The target is a DUF6314 domain-containing protein from Planctomycetia, possibly a single domain of the full protein. Every structure and binding effect described here comes from computation, and none has been observed in an experiment.

Target sequence: MDTNYNLITLWQRLSAVNSLSFESTSKTDASGWSGEGRGQVVVETRDATTILFHELGQWQQNGGKQLAFSNVYRWTALHEVDGLRLEHLRFGSEQPVYLFDLRQNGEATWLSVEPHVCRQDLYAAVMTLTVDELQLRWTIEGPGKDECIDYVYY

Starting design: MKLYKKYEVGYDYDEGPVAAIQYDVDEDGNETVVASIWLPPYTPDYIEEVSEEEYERVVKDLEEPQ

Structure prediction before any mutation:
Amino acid sequence: MDTNYNLITLWQRLSAVNSLSFESTSKTDASGWSGEGRGQVVVETRDATTILFHELGQWQQNGGKQLAFSNVYRWTALHEVDGLRLEHLRFGSEQPVYLFDLRQNGEATWLSVEPHVCRQDLYAAVMTLTVDELQLRWTIEGPGKDECIDYVYY
Amino acid sequence: MKLYKKYEVGYDYDEGPVAAIQYDVDEDGNETVVASIWLPPYTPDYIEEVSEEEYERVVKDLEEPQ
């Protein structure tokens, strides 16, 4: 009956992740960057409010090639607001790329507060917590770009 | 049996290189990916065949010292 989650539960679920899968969909060109990914996540605890997701895996393009992918994300718990901060560490941990904060909006959903603007592209996310899964939907919108990446962390 | 290597880079108009792909090309022209890197959530707007030197430069830039 109770499906109302909080940040403490979300943080415990994030900290316990070891795997990911995702579906990438390009809406502007059906032959574009669409496919399915699978991989592993190594969670590195930096302190009580900070963890890193070290992501590695393989992505299978629809009707095409298989590519490796890798990422390092930094998640920060924002307990005062029951929210999260997400940063991309493509330039190392000393030069993080701030993406956005997520705030709870509903019983099991966290929304990006403002989109990350990368020149002409807007990056936004919706995180949803269920009994078995932690879901993260990215939307990327810009001139000639309309992409969605649906992650499941487990 | 491979005859030569082929290299491609995926570019985002604003971010520049966001993916790099190395292939082995066999006697029949079949291409097999043997190394690659992609940096989600960035997606390429176009893909271009490049030299080995450009490929190696891009791979170095996409690999993060963690």

The starting design, a 66-residue minibinder, lays its third strand alongside a target strand. Binder W38 forms backbone hydrogen bonds with target A68 and S70, while its side chain rests among target F22, W33, W59 and F69. The loop that follows, binder P40 to P44, meets target W33, H88, Y123 and W138. Nearby, binder acids pair with target R90, R119 and K145.

All substitutions are in the binder. Each design is made from, and compared with, the best so far, called the incumbent.

## Design 1: A19→L and S36→E

Binder A19 touches target W33, while binder S36 lies against target L67 and hydrogen-bonds to the A68 backbone. With A19→L and S36→E, would you expect a stronger or weaker binder?

Much weaker, by prediction, and no reliable pose emerges. Larger side chains may crowd the paired strands, though either substitution could be responsible.

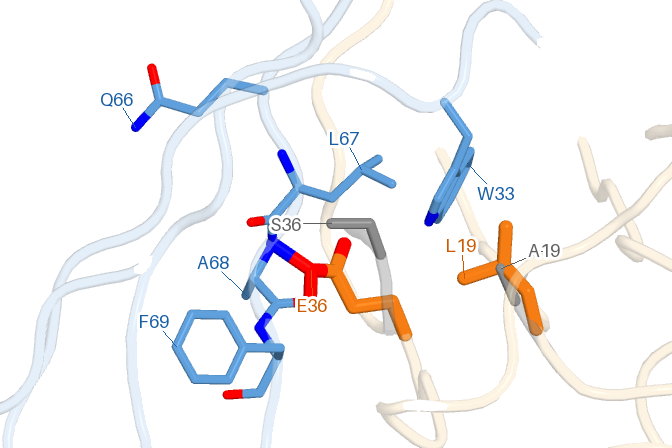
S36→E and A19→L near target W33, L67 and A68, with old side chains gray, new ones orange and target residues blue. Only one of the repeated predictions is pictured each time, with dashes for its possible hydrogen bonds; the text counts only contacts that most of the models share.

## Design 2: P41→A

Binder P41 nestles against target Y123 and W138. Which way does predicted affinity move with P41→A?

Downward, and the binder's placement becomes uncertain. Alanine probably offers these aromatic rings too little surface and leaves the loop less rigid.

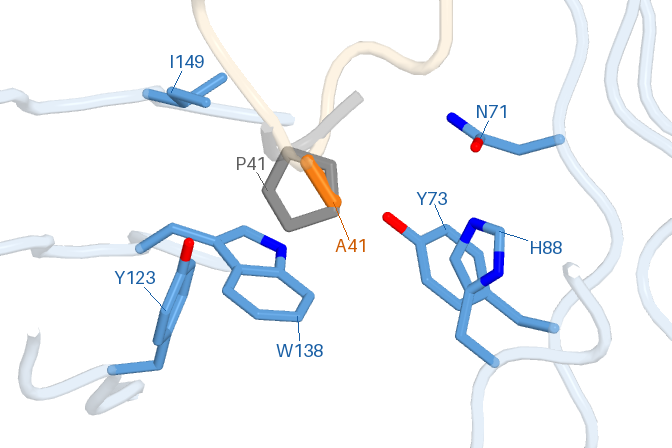
P41→A beside target Y73, Y123 and W138.

## Design 3: T43→I

Binder T43 touches target W33, and its backbone hydrogen-bonds to target K145. Weaker or stronger: the modelled binder with T43→I?

Stronger, so this becomes the incumbent. I43 keeps both interactions and also reaches target E147. Elsewhere, binder D12 gains a hydrogen bond to target Y123, and binder I37 meets target S70. Isoleucine retains threonine's branched shape while adding nonpolar surface, which likely suits the tryptophan.

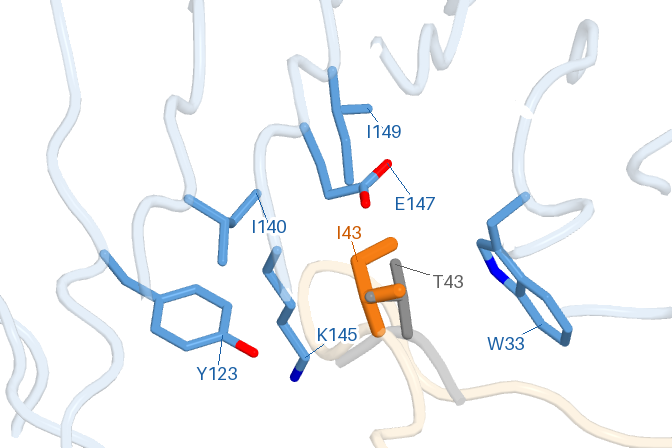
T43→I among target W33, K145 and E147.

## Design 4: I21→Y and P41→M

Binder I21 rests on target L67, and binder P41 now lies against target Y73 and W138. If I21→Y and P41→M are made, is binding expected to strengthen or weaken?

It is predicted to weaken sharply, with no dependable pose. Since both alanine and methionine fare poorly at 41, proline's ring may matter more than size, although the bulky Y21 could also be at fault.

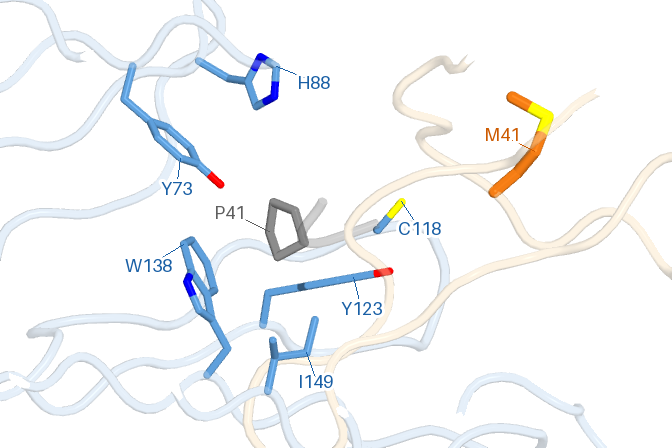
P41→M, overlaid on the incumbent's pose, near target Y73, Y123 and W138.

## Design 5: E15→M and L39→E

Binder E15 touches target C118, and binder L39 leans on target H88 and R90. Where does computed affinity go with E15→M and L39→E?

It stays about level, and the incumbent remains. E39 forms a salt bridge with target R90 and a hydrogen bond with H88. M15 lies against that arginine and hydrogen-bonds to it through the backbone. However, binder P40 loses its backbone bond to target H88, and binder P41 parts from target Y73, so gains and losses may cancel.

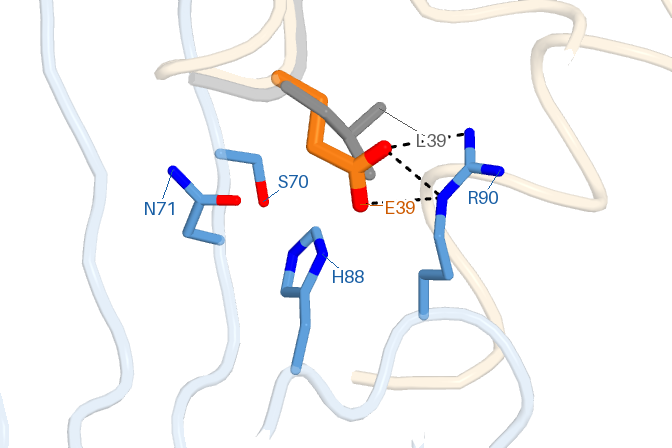
L39→E beside target H88 and R90.

## Design 6: Y42→H

Binder Y42 sits against target H88 and Y123. Is the binder with Y42→H predicted to be weaker or stronger?

Far weaker, and it cannot be placed with confidence. Histidine is smaller and more polar, so this site probably needs a larger, more hydrophobic ring.

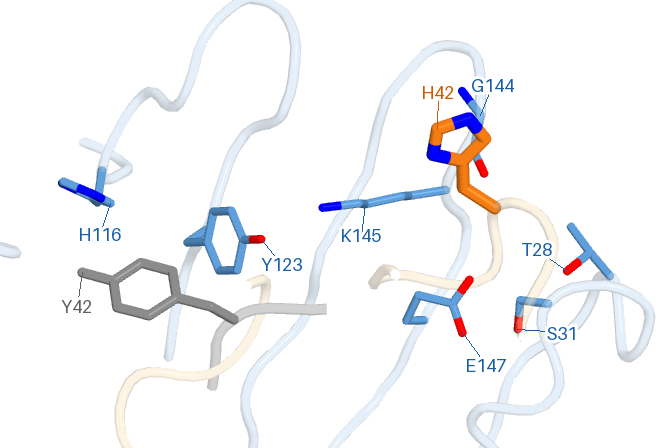
Y42→H, overlaid on the incumbent's pose, with target H116, Y123 and K145.

## Design 7: E31→L and D45→E

Binder E31 makes no lasting target contact. Binder D45 forms a salt bridge with target K145 but lies near the like-charged target D121. Given E31→L and D45→E, would you predict a stronger or weaker binder?

Weaker, in the model. L31 stays off the interface. E45 still touches target K145, but loses the salt bridge and remains near D121. The longer acid may keep the repulsion without the compensating attraction, though an indirect effect of L31 is possible.

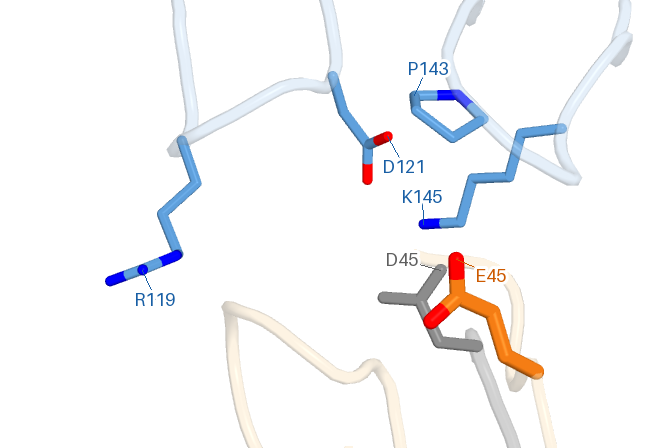
D45→E near target D121 and K145.

## Design 8: L39→I and P44→S

Binder L39 contacts target H88 and R90, and binder P44 rests on target W33. In which direction do L39→I and P44→S shift predicted affinity?

Steeply downward. I39 keeps target R90 but loses H88, while S44 still touches W33. That small contact change hardly explains the drop. Branching near the backbone at 39, or a looser loop without proline, may contribute.

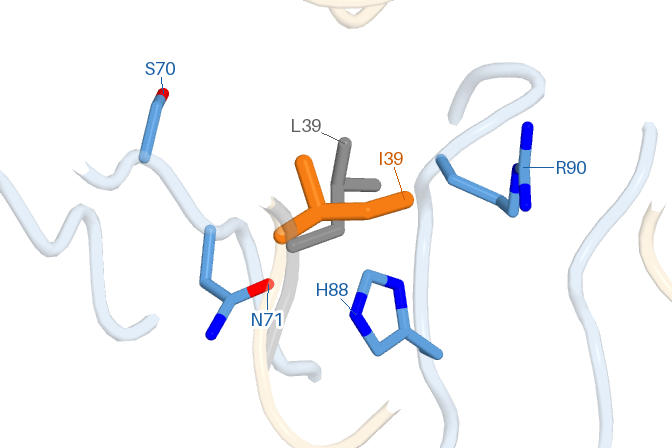
L39→I beside target H88 and R90.

## Design 9: V33→Y and I43→E

Binder V33 lies against target K65. Binder I43 touches target W33 and E147, with a backbone bond to K145. Weaker or stronger, by computation: the binder with V33→Y and I43→E?

Much weaker, with no trustworthy pose. Glutamate would put a negative charge beside target E147 and give W33 less nonpolar cover. The tyrosine may also be too bulky.

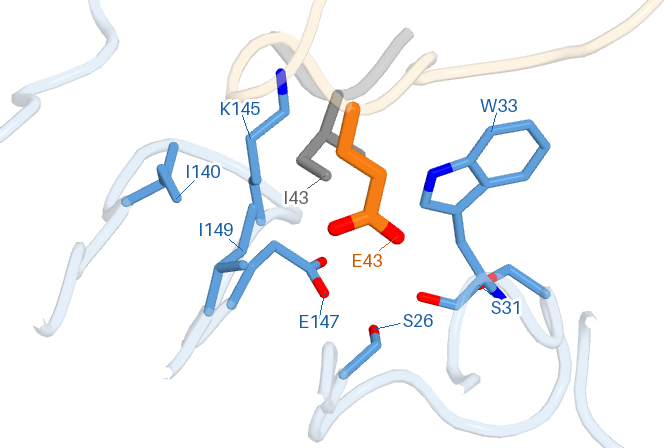
I43→E near target W33, K145 and E147.

## Design 10: Y4→R and Y42→F

Binder Y4 has no persistent target contact, while binder Y42 meets target H88 and Y123. Would you expect Y4→R and Y42→F to give a stronger or weaker binder?

Stronger, by prediction, and both substitutions enter the incumbent. R4 stays clear of the target, F42 keeps the same partners, and binder D14 gains a hydrogen bond to the target Q120 backbone. Dropping the hydroxyl may make the ring easier to bury, but neither substitution is tested alone.

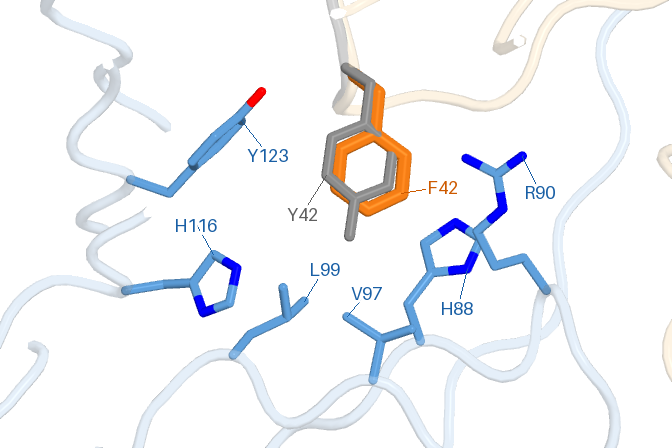
Y42→F among target H88, L99 and Y123.

## Design 11: S36→Y and L62→E

Binder S36 touches target L67 and bonds to the A68 backbone, whereas binder L62, in the helix, only grazes target R90. Which way does modelled affinity move with S36→Y and L62→E?

Far downward, and no convincing pose is found. As in design 1, a larger residue at 36 may obstruct strand pairing. Losing leucine could also unsettle the binder's helix.

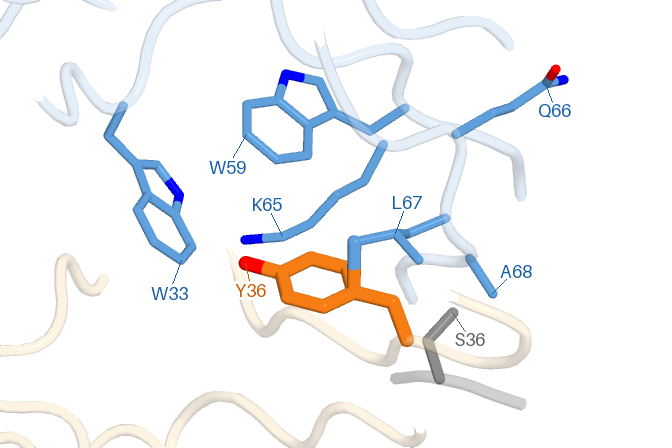
S36→Y near target K65, L67 and A68.

## Design 12: V33→Y and P44→V

Binder V33 contacts target K65, and binder P44 contacts target W33. Weaker or stronger: the predicted binding with V33→Y and P44→V?

Far weaker, with the pose unresolved. Each substitution echoes an earlier setback, tyrosine at 33 in design 9 and the loss of P44 in design 8, so crowding and loop flexibility are both plausible causes.

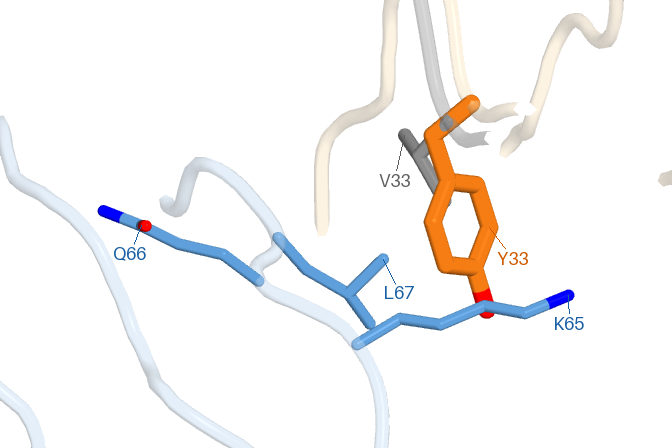
V33→Y beside target K65, Q66 and L67.

## Design 13: I43→K and I47→V

Binder I43 and I47 both touch target W33, and I43 also meets target E147 and K145. With I43→K and I47→V, would you call the modelled binder stronger or weaker?

Weaker, by prediction. K43 keeps those contacts, adding a salt bridge to target E147 and a hydrogen bond to the G144 backbone. But V47 no longer holds target W33, binder P40 loses its bond to target H88, and binder P41 leaves target Y73. An exposed salt bridge may not repay the lost packing.

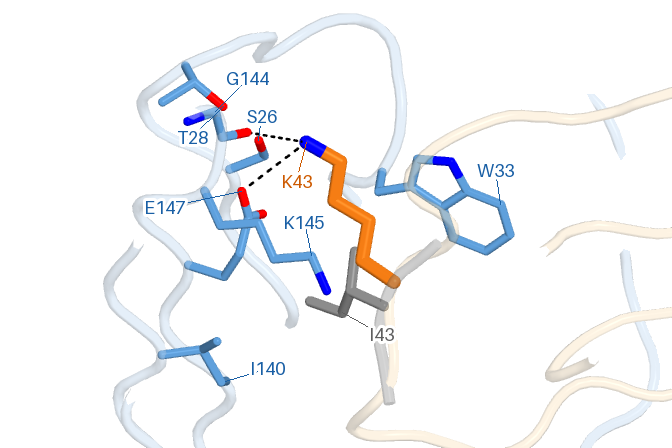
I43→K among target W33, G144 and E147.

## Design 14: L39→Q and D45→N

Binder L39 rests against target R90. Binder D45 pairs with target K145, close to the acidic target D121. What happens to predicted affinity with L39→Q and D45→N?

It rises, and both substitutions carry forward in the new incumbent. Q39 hydrogen-bonds to target R90, and N45 to target K145 and the P143 backbone. Binder Y13 now touches target P143, and binder D14 shifts toward target Q120 and D121. Neutral amides seem to suit these charged surroundings, with N45 removing a likely repulsion, though the credit cannot be divided.

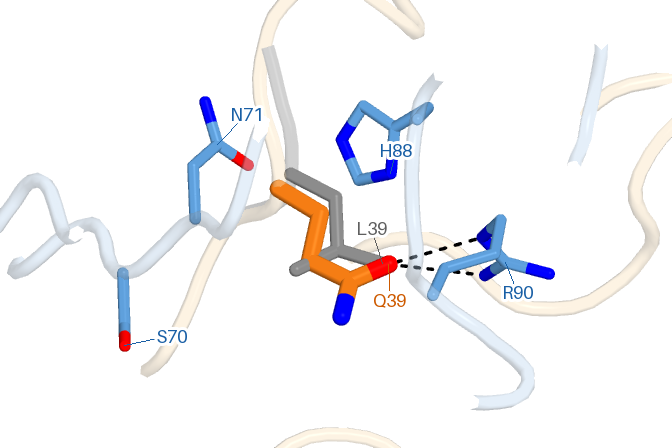
L39→Q beside target H88 and R90.

## Design 15: F42→L

Binder F42 now sits among target H88, R90, L99 and Y123. Is the computed binding weaker or stronger with F42→L?

Much weaker. L42 keeps target H88 and R90 but loses L99 and Y123, and binder E15 loses some of its hold on target R90. Taken with the histidine result, this suggests that the pocket needs both the size and the hydrophobicity of a six-membered aromatic ring.

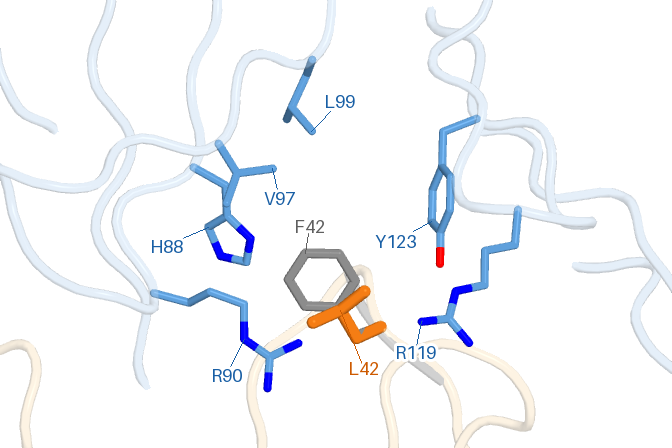
F42→L among target H88, R90, L99 and Y123.

## Design 16: E15→K and L62→P

Binder E15 now forms salt bridges with target R90 and R119 and touches V97. Binder L62 just brushes target R90. If E15→K and L62→P are made, would you expect a stronger or weaker binder?

The prediction is far weaker. K15 gives up the salt bridges, instead hydrogen-bonding to target H116 and touching C118 and Y123, while P62 skims target F91. A positive charge probably fits poorly between arginines, and proline may disrupt the helix.

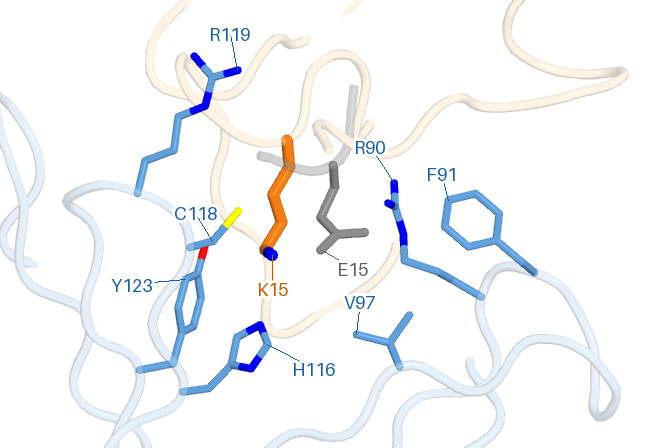
E15→K near target R90, H116, R119 and Y123.

## Design 17: E15→V and P44→K

Binder E15 bridges target R90 and R119, and binder P44 lies on target W33. Which direction does predicted affinity take with E15→V and P44→K?

Sharply downward. V15 touches target F91 and V97 but neither arginine. K44 stays on target W33, while binder D12 loses its salt bridge to target K145. Methionine at 15 was tolerated in design 5, albeit with a new acid at 39, so lost charge may not be the whole cause. Valine's short reach or the missing proline could matter too.

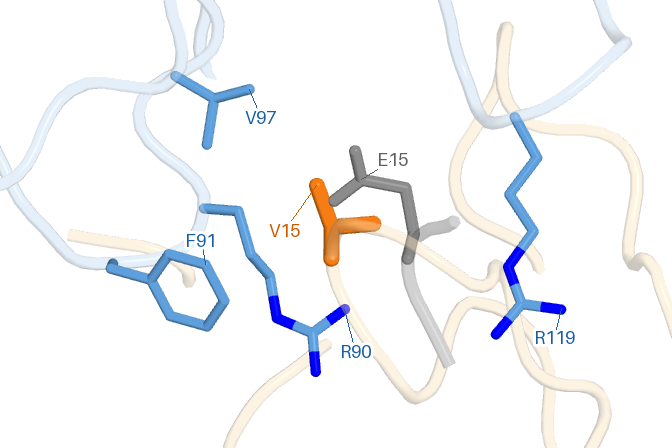
E15→V near target R90, F91, V97 and R119.

## Design 18: Y13→D

Binder Y13 leans on target P143. Weaker or stronger: the modelled binder with Y13→D?

Neither; predicted binding is comparable, and the incumbent stays. D13 makes only glancing contact with target Q120. Binder Q39 gains target H88 as binder E15 loses target V97. The tyrosine's contact seems to contribute little.

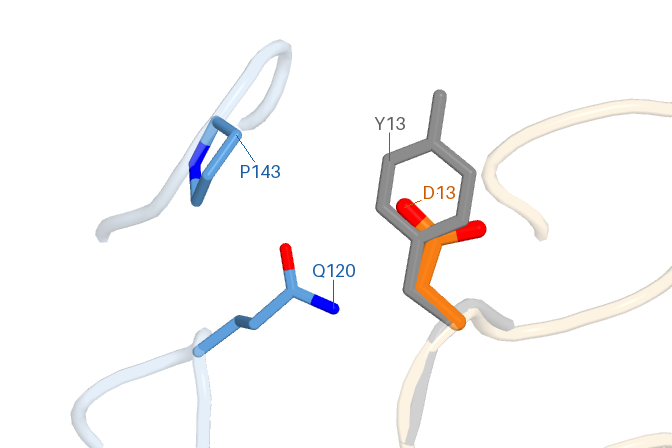
Y13→D near target Q120 and P143.

## Design 19: E64→K

Binder E64, in the C-terminal tail, has no stable target contact. Would you expect E64→K to strengthen or weaken binding?

Predicted binding is about unchanged, so the substitution is not kept. K64 also stays off the target, which probably explains why reversing the charge matters so little.

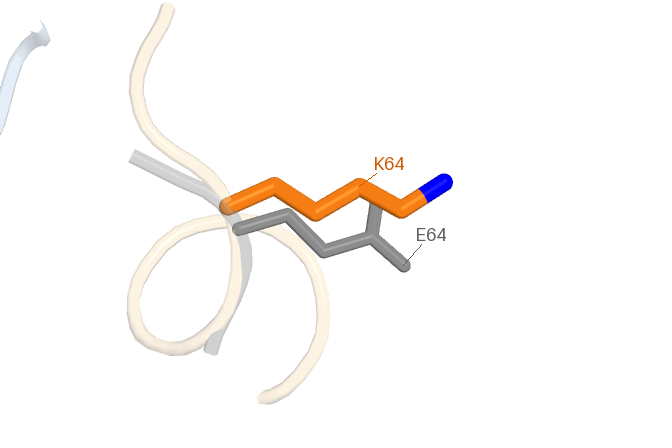
E64→K, with no target residue close enough to be drawn.

## What the target wants

The best overall is design 14, carrying Y4→R, L39→Q, Y42→F, T43→I and D45→N. It has a confidently modelled interface and is predicted to bind far better than the starting design.

Final design: MKLRKKYEVGYDYDEGPVAAIQYDVDEDGNETVVASIWQPPFIPNYIEEVSEEEYERVVKDLEEPQ

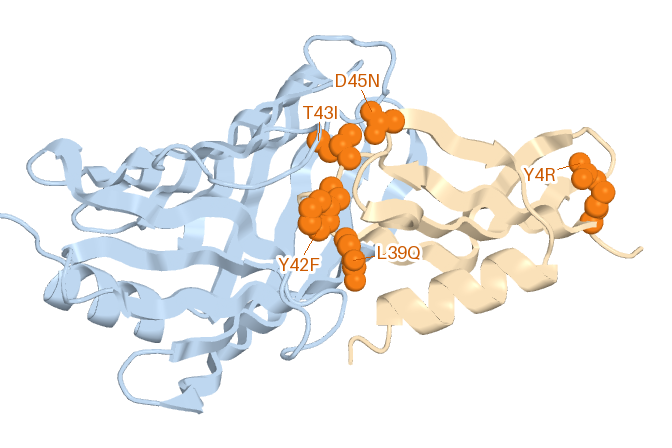
The final complex, with the target pale blue, the binder pale orange and side chains that differ from the start as orange spheres.

The predictions favor a binder strand paired with target A68 and S70, followed by a firm, hydrophobic loop. Binder W38 is central to that pairing in the models, although it is never varied. In the loop, the preferred residues are proline at 41 against target Y73, Y123 and W138, phenylalanine at 42 among target H88, R90, L99 and Y123, and isoleucine at 43 over target W33. Substitutions made singly at each of these positions show that they matter.

The remaining preferences rest on paired substitutions and are less certain. The predictions favor keeping binder P44 and I47 against target W33, neutral amides at binder 39 and 45 for target R90 and K145, and glutamate at binder 15 between target R90 and R119. Binder 13 and 64 appear tolerant.

The predictions argue against enlarging binder 19, 21, 33 or 36, replacing the prolines at 41 or 44, shrinking the ring at 42, putting a charge at 43, or placing lysine or valine at 15. They also suggest that a new salt bridge is worth little when nearby packing is lost.